The target is a bacterial acyl-CoA thioesterase, or possibly one domain of it. The binding site spans a helical face, a neighbouring strand and nearby loops, and the binder is an 80-residue miniprotein.

Target sequence: MPTDTNKHGTIFGGKIMSWIDIAAAMAAERHCNNPVVTAHISDIDFISPINVGYHVSIKASVNYVGTSSMIVGVRVDSENPYTGDKKKTTKAYVTFVAIDEAGRPREVPRLKPESSDEKRRFENAKARSHSKKTLSQKLKN

Starting binder sequence: PEPKFRMIETVKDKKGIEVKLILELFEKPETPEQVELPKQGKGERSQKIIPITFNLPPGIENKLIVGALEKAREALRKLN

Backbone model:
Amino acid sequence: MPTDTNKHGTIFGGKIMSWIDIAAAMAAERHCNNPVVTAHISDIDFISPINVGYHVSIKASVNYVGTSSMIVGVRVDSENPYTGDKKKTTKAYVTFVAIDEAGRPREVPRLKPESSDEKRRFENAKARSHSKKTLSQKLKN
Amino acid sequence: PEPKFRMIETVKDKKGIEVKLILELFEKPETPEQVELPKQGKGERSQKIIPITFNLPPGIENKLIVGALEKAREALRKLN
């Protein structure tokens, strides 16, 4: 049977991306209480590998919203359950759009960041969104 | 902290030996001052972190991990 690991017993990056998409969708759905579709996945950093037998921790949160869009930040950590050794493994941003029954974009609730960490995540996601729009406009000329 | 949802699924590794896939969904603990205060604006929401943990038994197929995540996703929809 084919394995999802490379020859060193580590998890293939494509599998980690499938986990990220689902976890991010959960955060987006909890924010908007609507079905969502993935618009794009950006800024994936595979910082370290995940080994089989380790425990995986995924944290996802909606960091910024547009009218119908949500930028979800995702962090994946791994832990050797025998030694307690923890590693940051992957960081990513996923953008979703909330949709109605007809598949059209639907407005989402506003996001009010309150703690300093929440405000930092909000400003970072907002800056990433603005940077992408500005670069895209420049390249269109 | 106590999980909001726990799923334990018995699966078989490559050698046919039964192992358990354990997946837990948590929510960030909130302080009363930070969470209990109602939002002024209609349709405003505080940020919530969705923390999920699971083990990676040797030989487990990715479709089983994806399936467990989808079950947690479905369970979260039912929790409000």

All structures and changes in binding described here are computational predictions, not experimental observations. Each variant is made from, and compared with, the parent sequence, meaning the best binder so far.

## Variant 1

Q: What does aspartate in place of Asn62 do in the binder's second helix?

A: Predicted binding hardly changes, and the parent stays. Aspartate keeps the packing against target Lys15 and the hydrogen bond to Trp19, but loses the bonds to Asp4 and Ser18, which therefore seem dispensable.

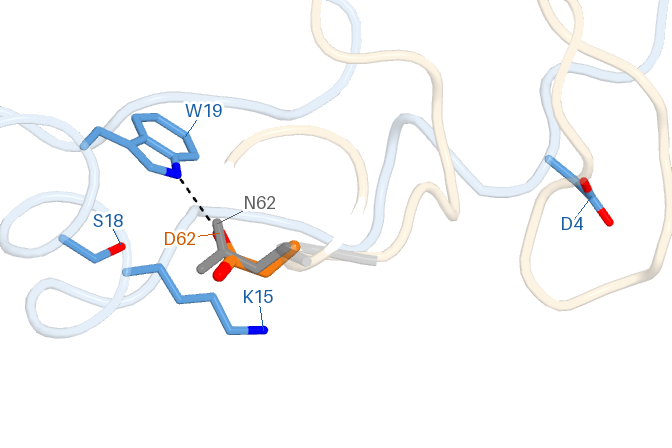
Aspartate (orange) in place of Asn62 (gray), with target Asp4, Lys15, Ser18 and Trp19 in blue. Only one of the repeated predictions is pictured each time, with dashes for its possible hydrogen bonds; some don't hold up in repeat predictions, and the text doesn't count them.

## Variant 2

Q: How does glycine in place of Leu69, in the same helix, fare?

A: It ranks far lower and is dropped. Leucine rests against target Trp19 and Ile22, whereas the variant has no reliably modelled position on the target. Glycine probably both empties a hydrophobic contact and loosens the helix.

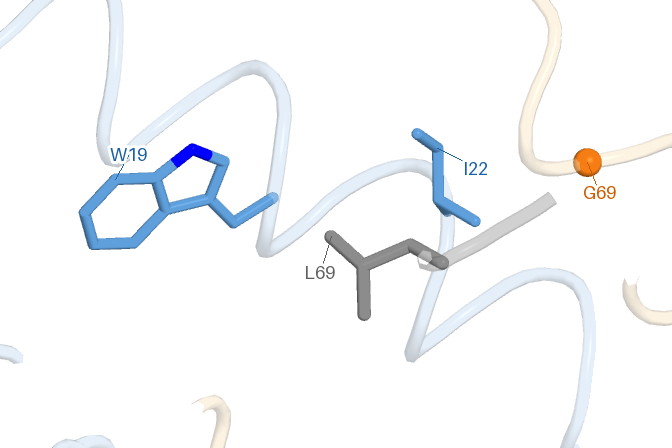
Glycine in place of Leu69, overlaid on the parent's pose beside target Trp19 and Ile22.

## Variant 3

Q: What follows from histidine in place of Gln34, in the first helix?

A: The variant scores about level with the parent, which is retained. Glutamine only grazes target Glu114 and histidine makes no lasting contact, so little appears to be at stake.

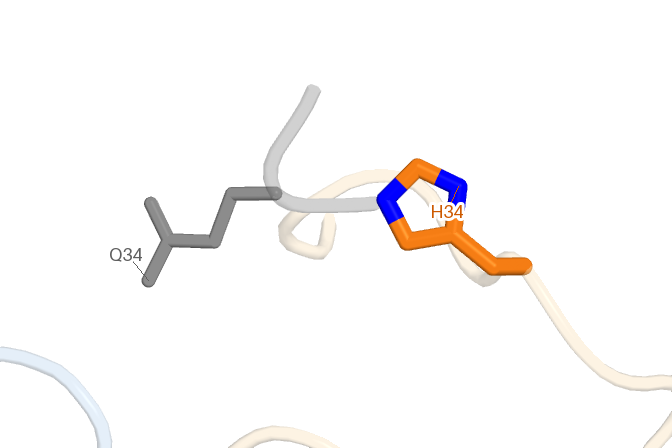
Histidine in place of Gln34, with the parent overlaid on the new pose and no target residue close enough to show.

## Variant 4

Q: What happens with two loop mutations, asparagine in place of Arg45 and leucine in place of Glu61?

A: The pair is predicted to impair binding severely and is discarded. Binder Arg45 hydrogen-bonds to the backbone of target Arg30 and His31, lies against His31 and Pro109, and pairs its backbone with Arg110 and Lys112. Binder Glu61 merely brushes target Asp4. No dependable complex emerges for the variant. Asparagine may be too short to replace arginine, but neither mutation is tested alone.

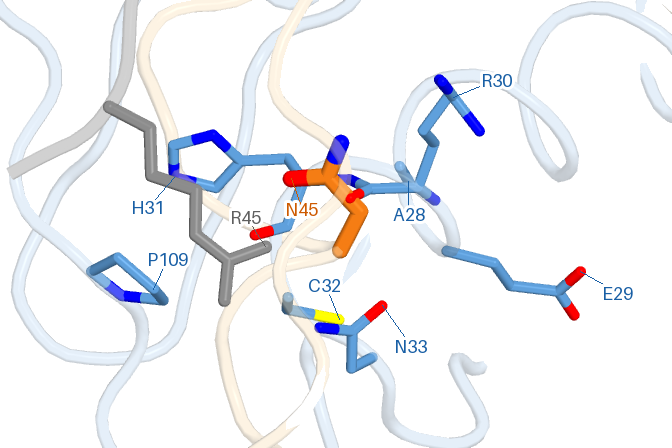
Asparagine in place of Arg45, overlaid on the parent's pose near target Arg30, His31 and Pro109.

## Variant 5

Q: Where does arginine in place of Gln47, with glutamine in place of Phe54, rank?

A: Far lower, so the parent stands. The binder's loop residue Gln47 hydrogen-bonds to target Asn63, Arg121 and the Val62 backbone. In the binder's third strand, Phe54 nestles against target Trp19, Val56 and Ile58. The variant cannot be placed with confidence. Repulsion from target Arg121, loss of aromatic packing, or both could be responsible.

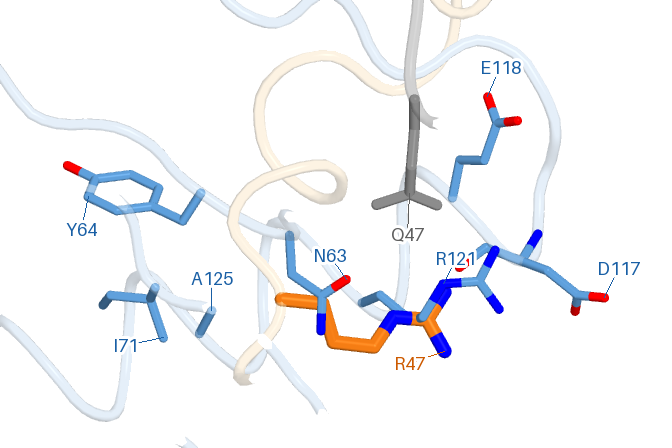
Arginine in place of Gln47, overlaid on the parent's pose near target Asn63, Glu118 and Arg121.

## Variant 6

Q: What comes of arginine in place of Glu61 together with glutamate in place of Arg73?

A: This variant scores far below the parent and is set aside. Binder Glu61 is peripheral, but Arg73, in the second helix, lies against target Met26 and forms a salt bridge with Glu29. The variant's placement is uncertain. Glutamate facing target Glu29 plausibly causes repulsion, although the two charge reversals cannot be separated.

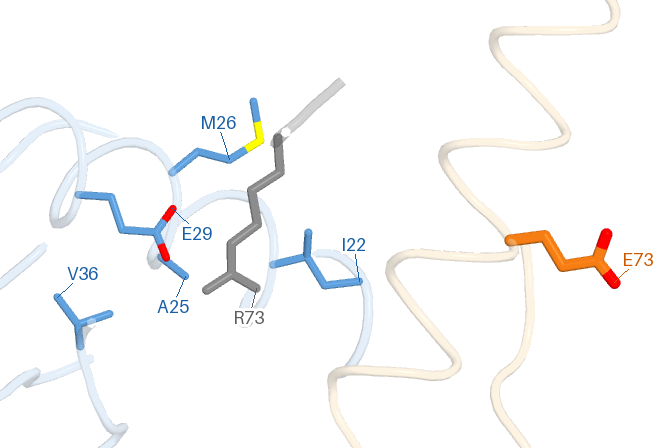
Glutamate in place of Arg73, overlaid on the parent's pose near target Met26 and Glu29.

## Variant 7

Q: What happens with lysine in place of Arg45 and glycine in place of Ser46?

A: The pair is predicted to improve binding, and the variant becomes the parent sequence. Arginine's hydrogen bonds and packing give way to faint lysine contacts with target Val62, Asn63, Leu111 and Lys112. Glycine, like serine, only skims the surface. The binder shifts, parting its Leu25 from target Met26 and breaking its Glu27 salt bridge to target Arg30. These contacts do not explain the gain. A more flexible loop might help, but neither mutation can be credited alone.

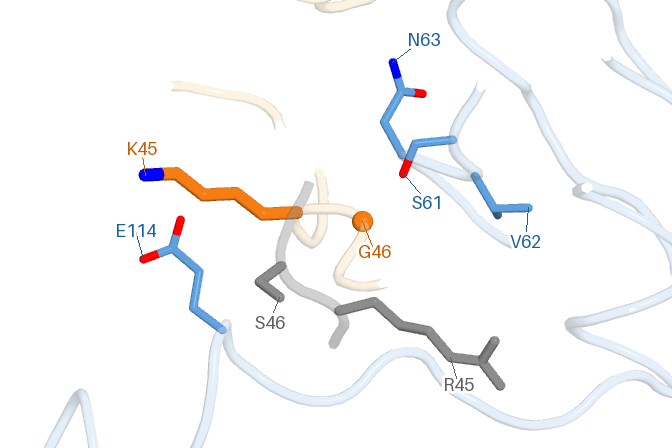
Lysine in place of Arg45 and glycine in place of Ser46, with the parent overlaid on the new pose near target Ser61, Val62, Asn63 and Glu114.

## Variant 8

Q: How does lysine in place of Ile52, in the third strand, compare?

A: It ranks much lower and is not kept. Isoleucine packs against target Ala23 and Met26 while its backbone pairs with Ile58. With lysine, no convincing arrangement is found, probably because burying a charge among nonpolar groups is costly.

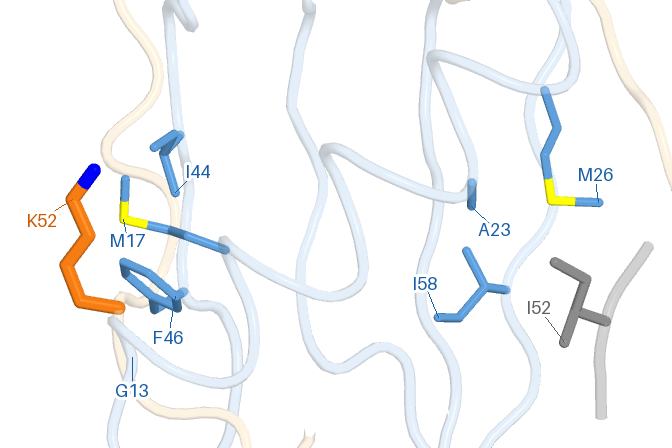
Lysine in place of Ile52, overlaid on the parent's pose near target Ala23, Met26 and Ile58.

## Variant 9

Q: What about tyrosine in place of Ile52?

A: A large impairment of binding is predicted, so isoleucine stays. Its fit against target Ala23 and Met26 again gives way to an uncertain placement. Since tyrosine is uncharged, the site seems sensitive to size or polarity too.

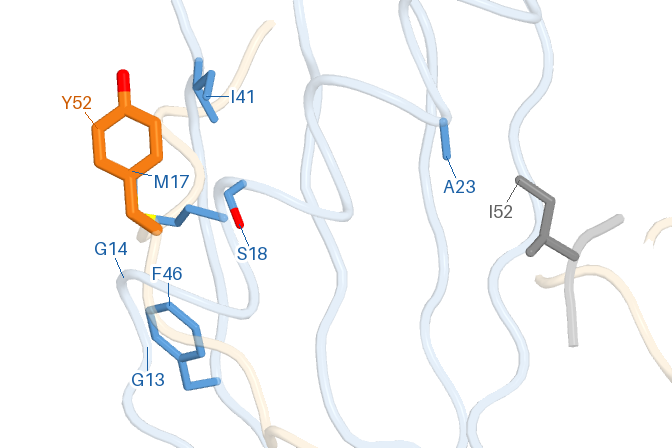
Tyrosine in place of Ile52, overlaid on the parent's pose near target Met17, Ala23 and Phe46.

## Variant 10

Q: What does valine in place of Ile49 do in the same strand?

A: The ranking is essentially unchanged, and the parent remains. Both branched side chains lean on target Lys59, suggesting that isoleucine's extra carbon adds little.

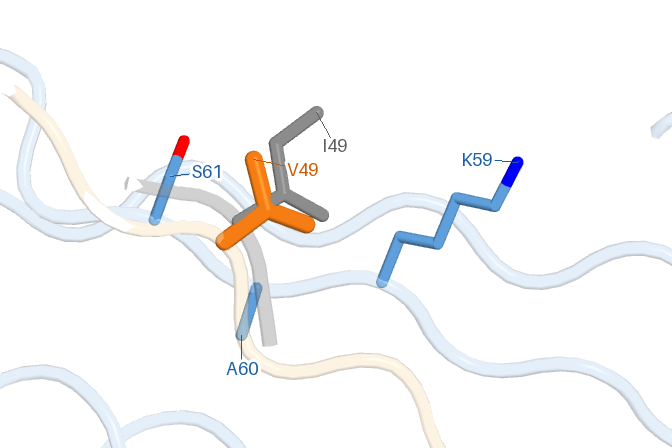
Valine in place of Ile49, beside target Lys59, Ala60 and Ser61.

## Variant 11

Q: How do tryptophan in place of Glu36 and tyrosine in place of Gln40 fare together?

A: They score about the same as the parent and are not adopted. In the binder's first helix, Glu36 forms salt bridges with target Arg75 and Lys88, while its loop residue Gln40 touches target Ile71. Neither aromatic replacement holds a steady contact, so those interactions appear to matter little.

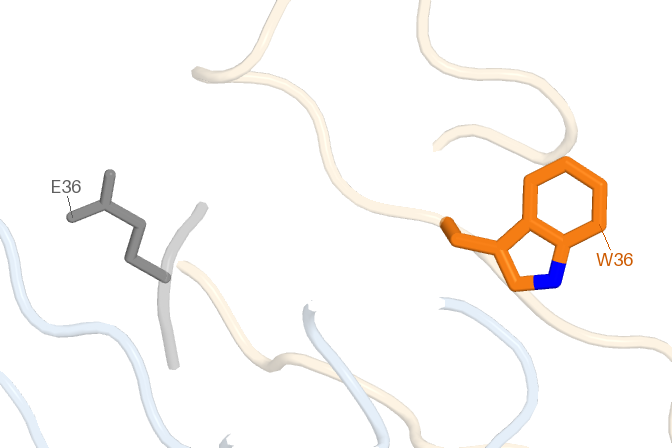
Tryptophan in place of Glu36, with the parent overlaid on the new pose and no target residue close enough to show.

## Variant 12

Q: What is the effect of tryptophan in place of Pro51, in the third strand?

A: The variant scores above the parent and replaces it. Proline scarcely reaches target Ile58 and Lys59, whereas tryptophan lies along Lys59 and hydrogen-bonds to Ser57. As the binder shifts, its Leu23, Glu27 and Lys42 engage target Met26, Arg30 and Glu107, respectively, and a like-charge encounter between its Lys48 and target Arg30 eases. Binder Ile49 and Phe54 lose some packing. The gain could reflect the new contacts or the removal of proline, which lacks a backbone NH and suits strands poorly.

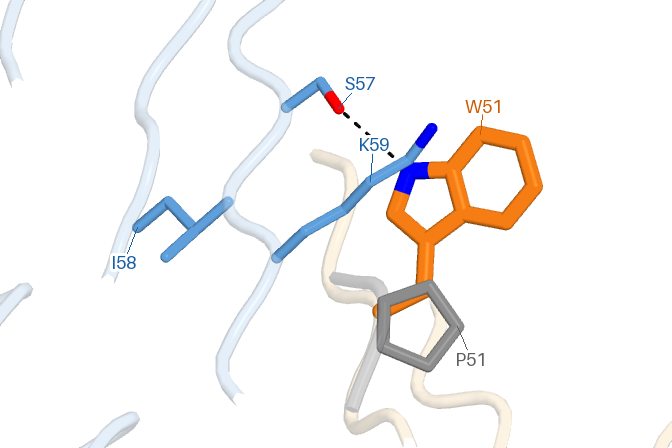
Tryptophan in place of Pro51, beside target Ser57, Ile58 and Lys59.

## Variant 13

Q: Where does leucine in place of Lys48, with phenylalanine in place of Leu56, rank?

A: Roughly level with the parent, so neither is carried forward. In the loop, leucine extends lysine's contact with target Arg30 to Ala27 and His31. In the strand, phenylalanine keeps the backbone bonds and the packing against target Ile11 and Trp19, trading Val56 for Thr5 and Val52. Binder Lys45 gains a hydrogen bond while Asn62 loses one. The extra hydrophobic contact brings no evident net benefit.

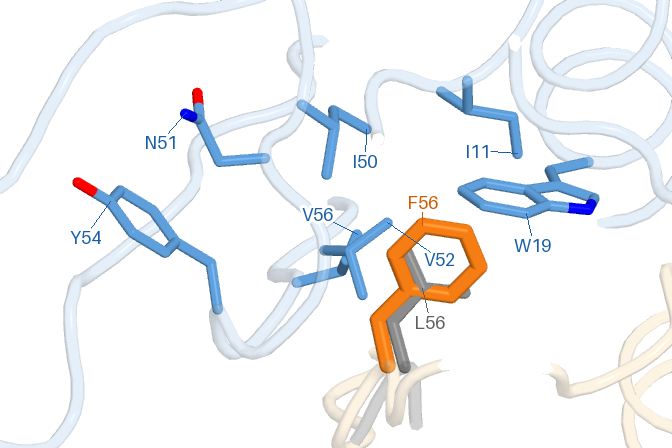
Phenylalanine in place of Leu56, near target Ile11, Trp19, Val52 and Val56.

## Variant 14

Q: What follows from serine in place of Trp51?

A: Binding is predicted to stay about the same, and tryptophan is retained. Serine gives up the hydrogen bond to target Ser57 and only brushes Ile58 and Lys59, while binder Lys42 and Thr53 also lose packing. The earlier gain at this position thus probably owes more to removing proline than to tryptophan's contacts.

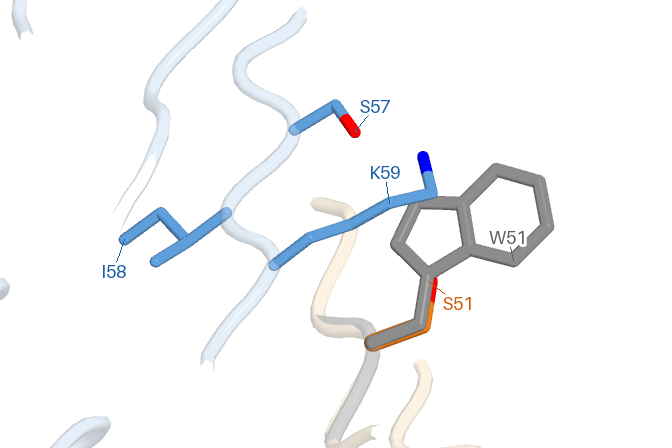
Serine in place of Trp51, beside target Ser57, Ile58 and Lys59.

## Variant 15

Q: What does aspartate in place of Leu79, near the binder's C-terminus, do?

A: It makes no appreciable difference to the ranking and is not kept. A glancing contact with target Arg30 becomes a salt bridge, while binder Lys42 stops packing against target Glu107. An ion pair on a terminal loop may gain little over contact with water.

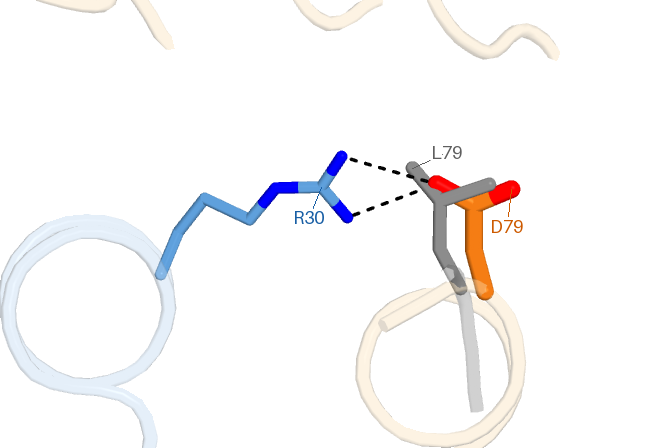
Aspartate in place of Leu79, beside target Arg30.

## Variant 16

Q: How do valine in place of Leu56 and glutamate in place of Leu76 fare?

A: The variant ranks lower, and the parent is kept. Valine preserves the strand's backbone bonds and contact with target Ile11, but no longer reaches Trp19 or Val56. In the second helix, glutamate still touches target Met26 and adds a salt bridge to Arg30. The binder shifts, rearranging other contacts and bringing its Lys48 near the like charge of target Arg30. Lost hydrophobic packing may outweigh the new bridge, though neither mutation is isolated.

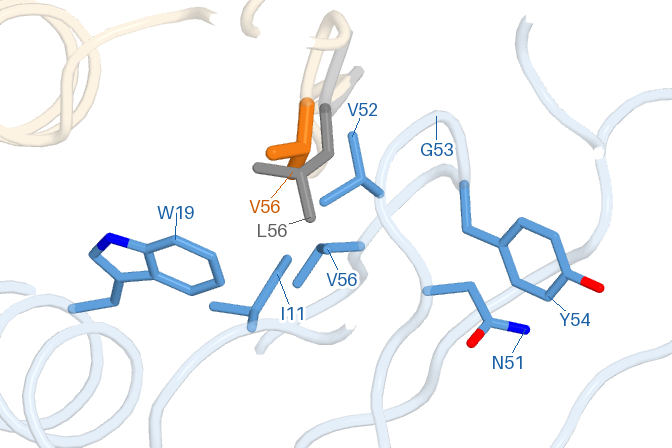
Valine in place of Leu56, near target Ile11, Trp19 and Val56.

## The resulting design

The best design is variant 12, which ranks far higher than the start. It carries lysine in place of Arg45, glycine in place of Ser46 and tryptophan in place of Pro51.

Final binder sequence: PEPKFRMIETVKDKKGIEVKLILELFEKPETPEQVELPKQGKGEKGQKIIWITFNLPPGIENKLIVGALEKAREALRKLN

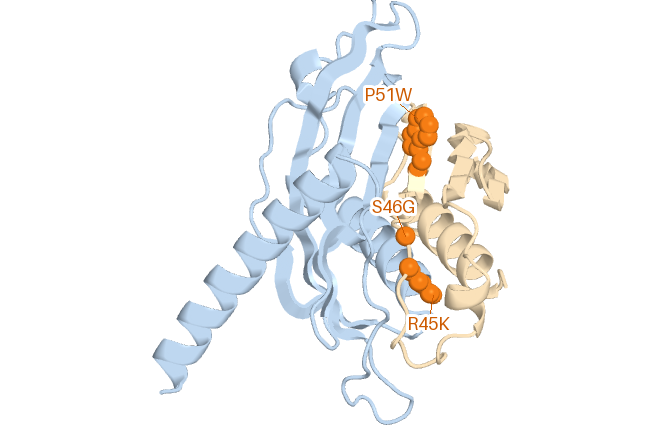
The final complex, with the target pale blue, the binder pale orange and side chains that differ from the start as orange spheres.

## What this target wants

The predictions favor a binder strand that pairs with the target's backbone while Ile50, Ile52, Phe54 and Leu56 cover the hydrophobic surface around target Trp19, Ala23 and Met26. Alongside it, the binder's helix sets Leu69 against target Trp19 and Ile22, and offers Arg73 and Arg77 to target Glu29. The clearest evidence is for aliphatic side chains at binder positions 52 and 69. Support for glutamine at 47, an aromatic ring at 54, leucine or phenylalanine at 56, a positive charge at 73 and lysine–glycine at 45–46 comes from paired mutations and is less certain. Position 51 accepts tryptophan or serine.

The predictions argue against proline at 51, lysine or tyrosine at 52 and glycine at 69, and more tentatively against a negative charge facing target Glu29. Overall, they favor a regular strand and well-fitted hydrophobic packing over extra contacts at the rim.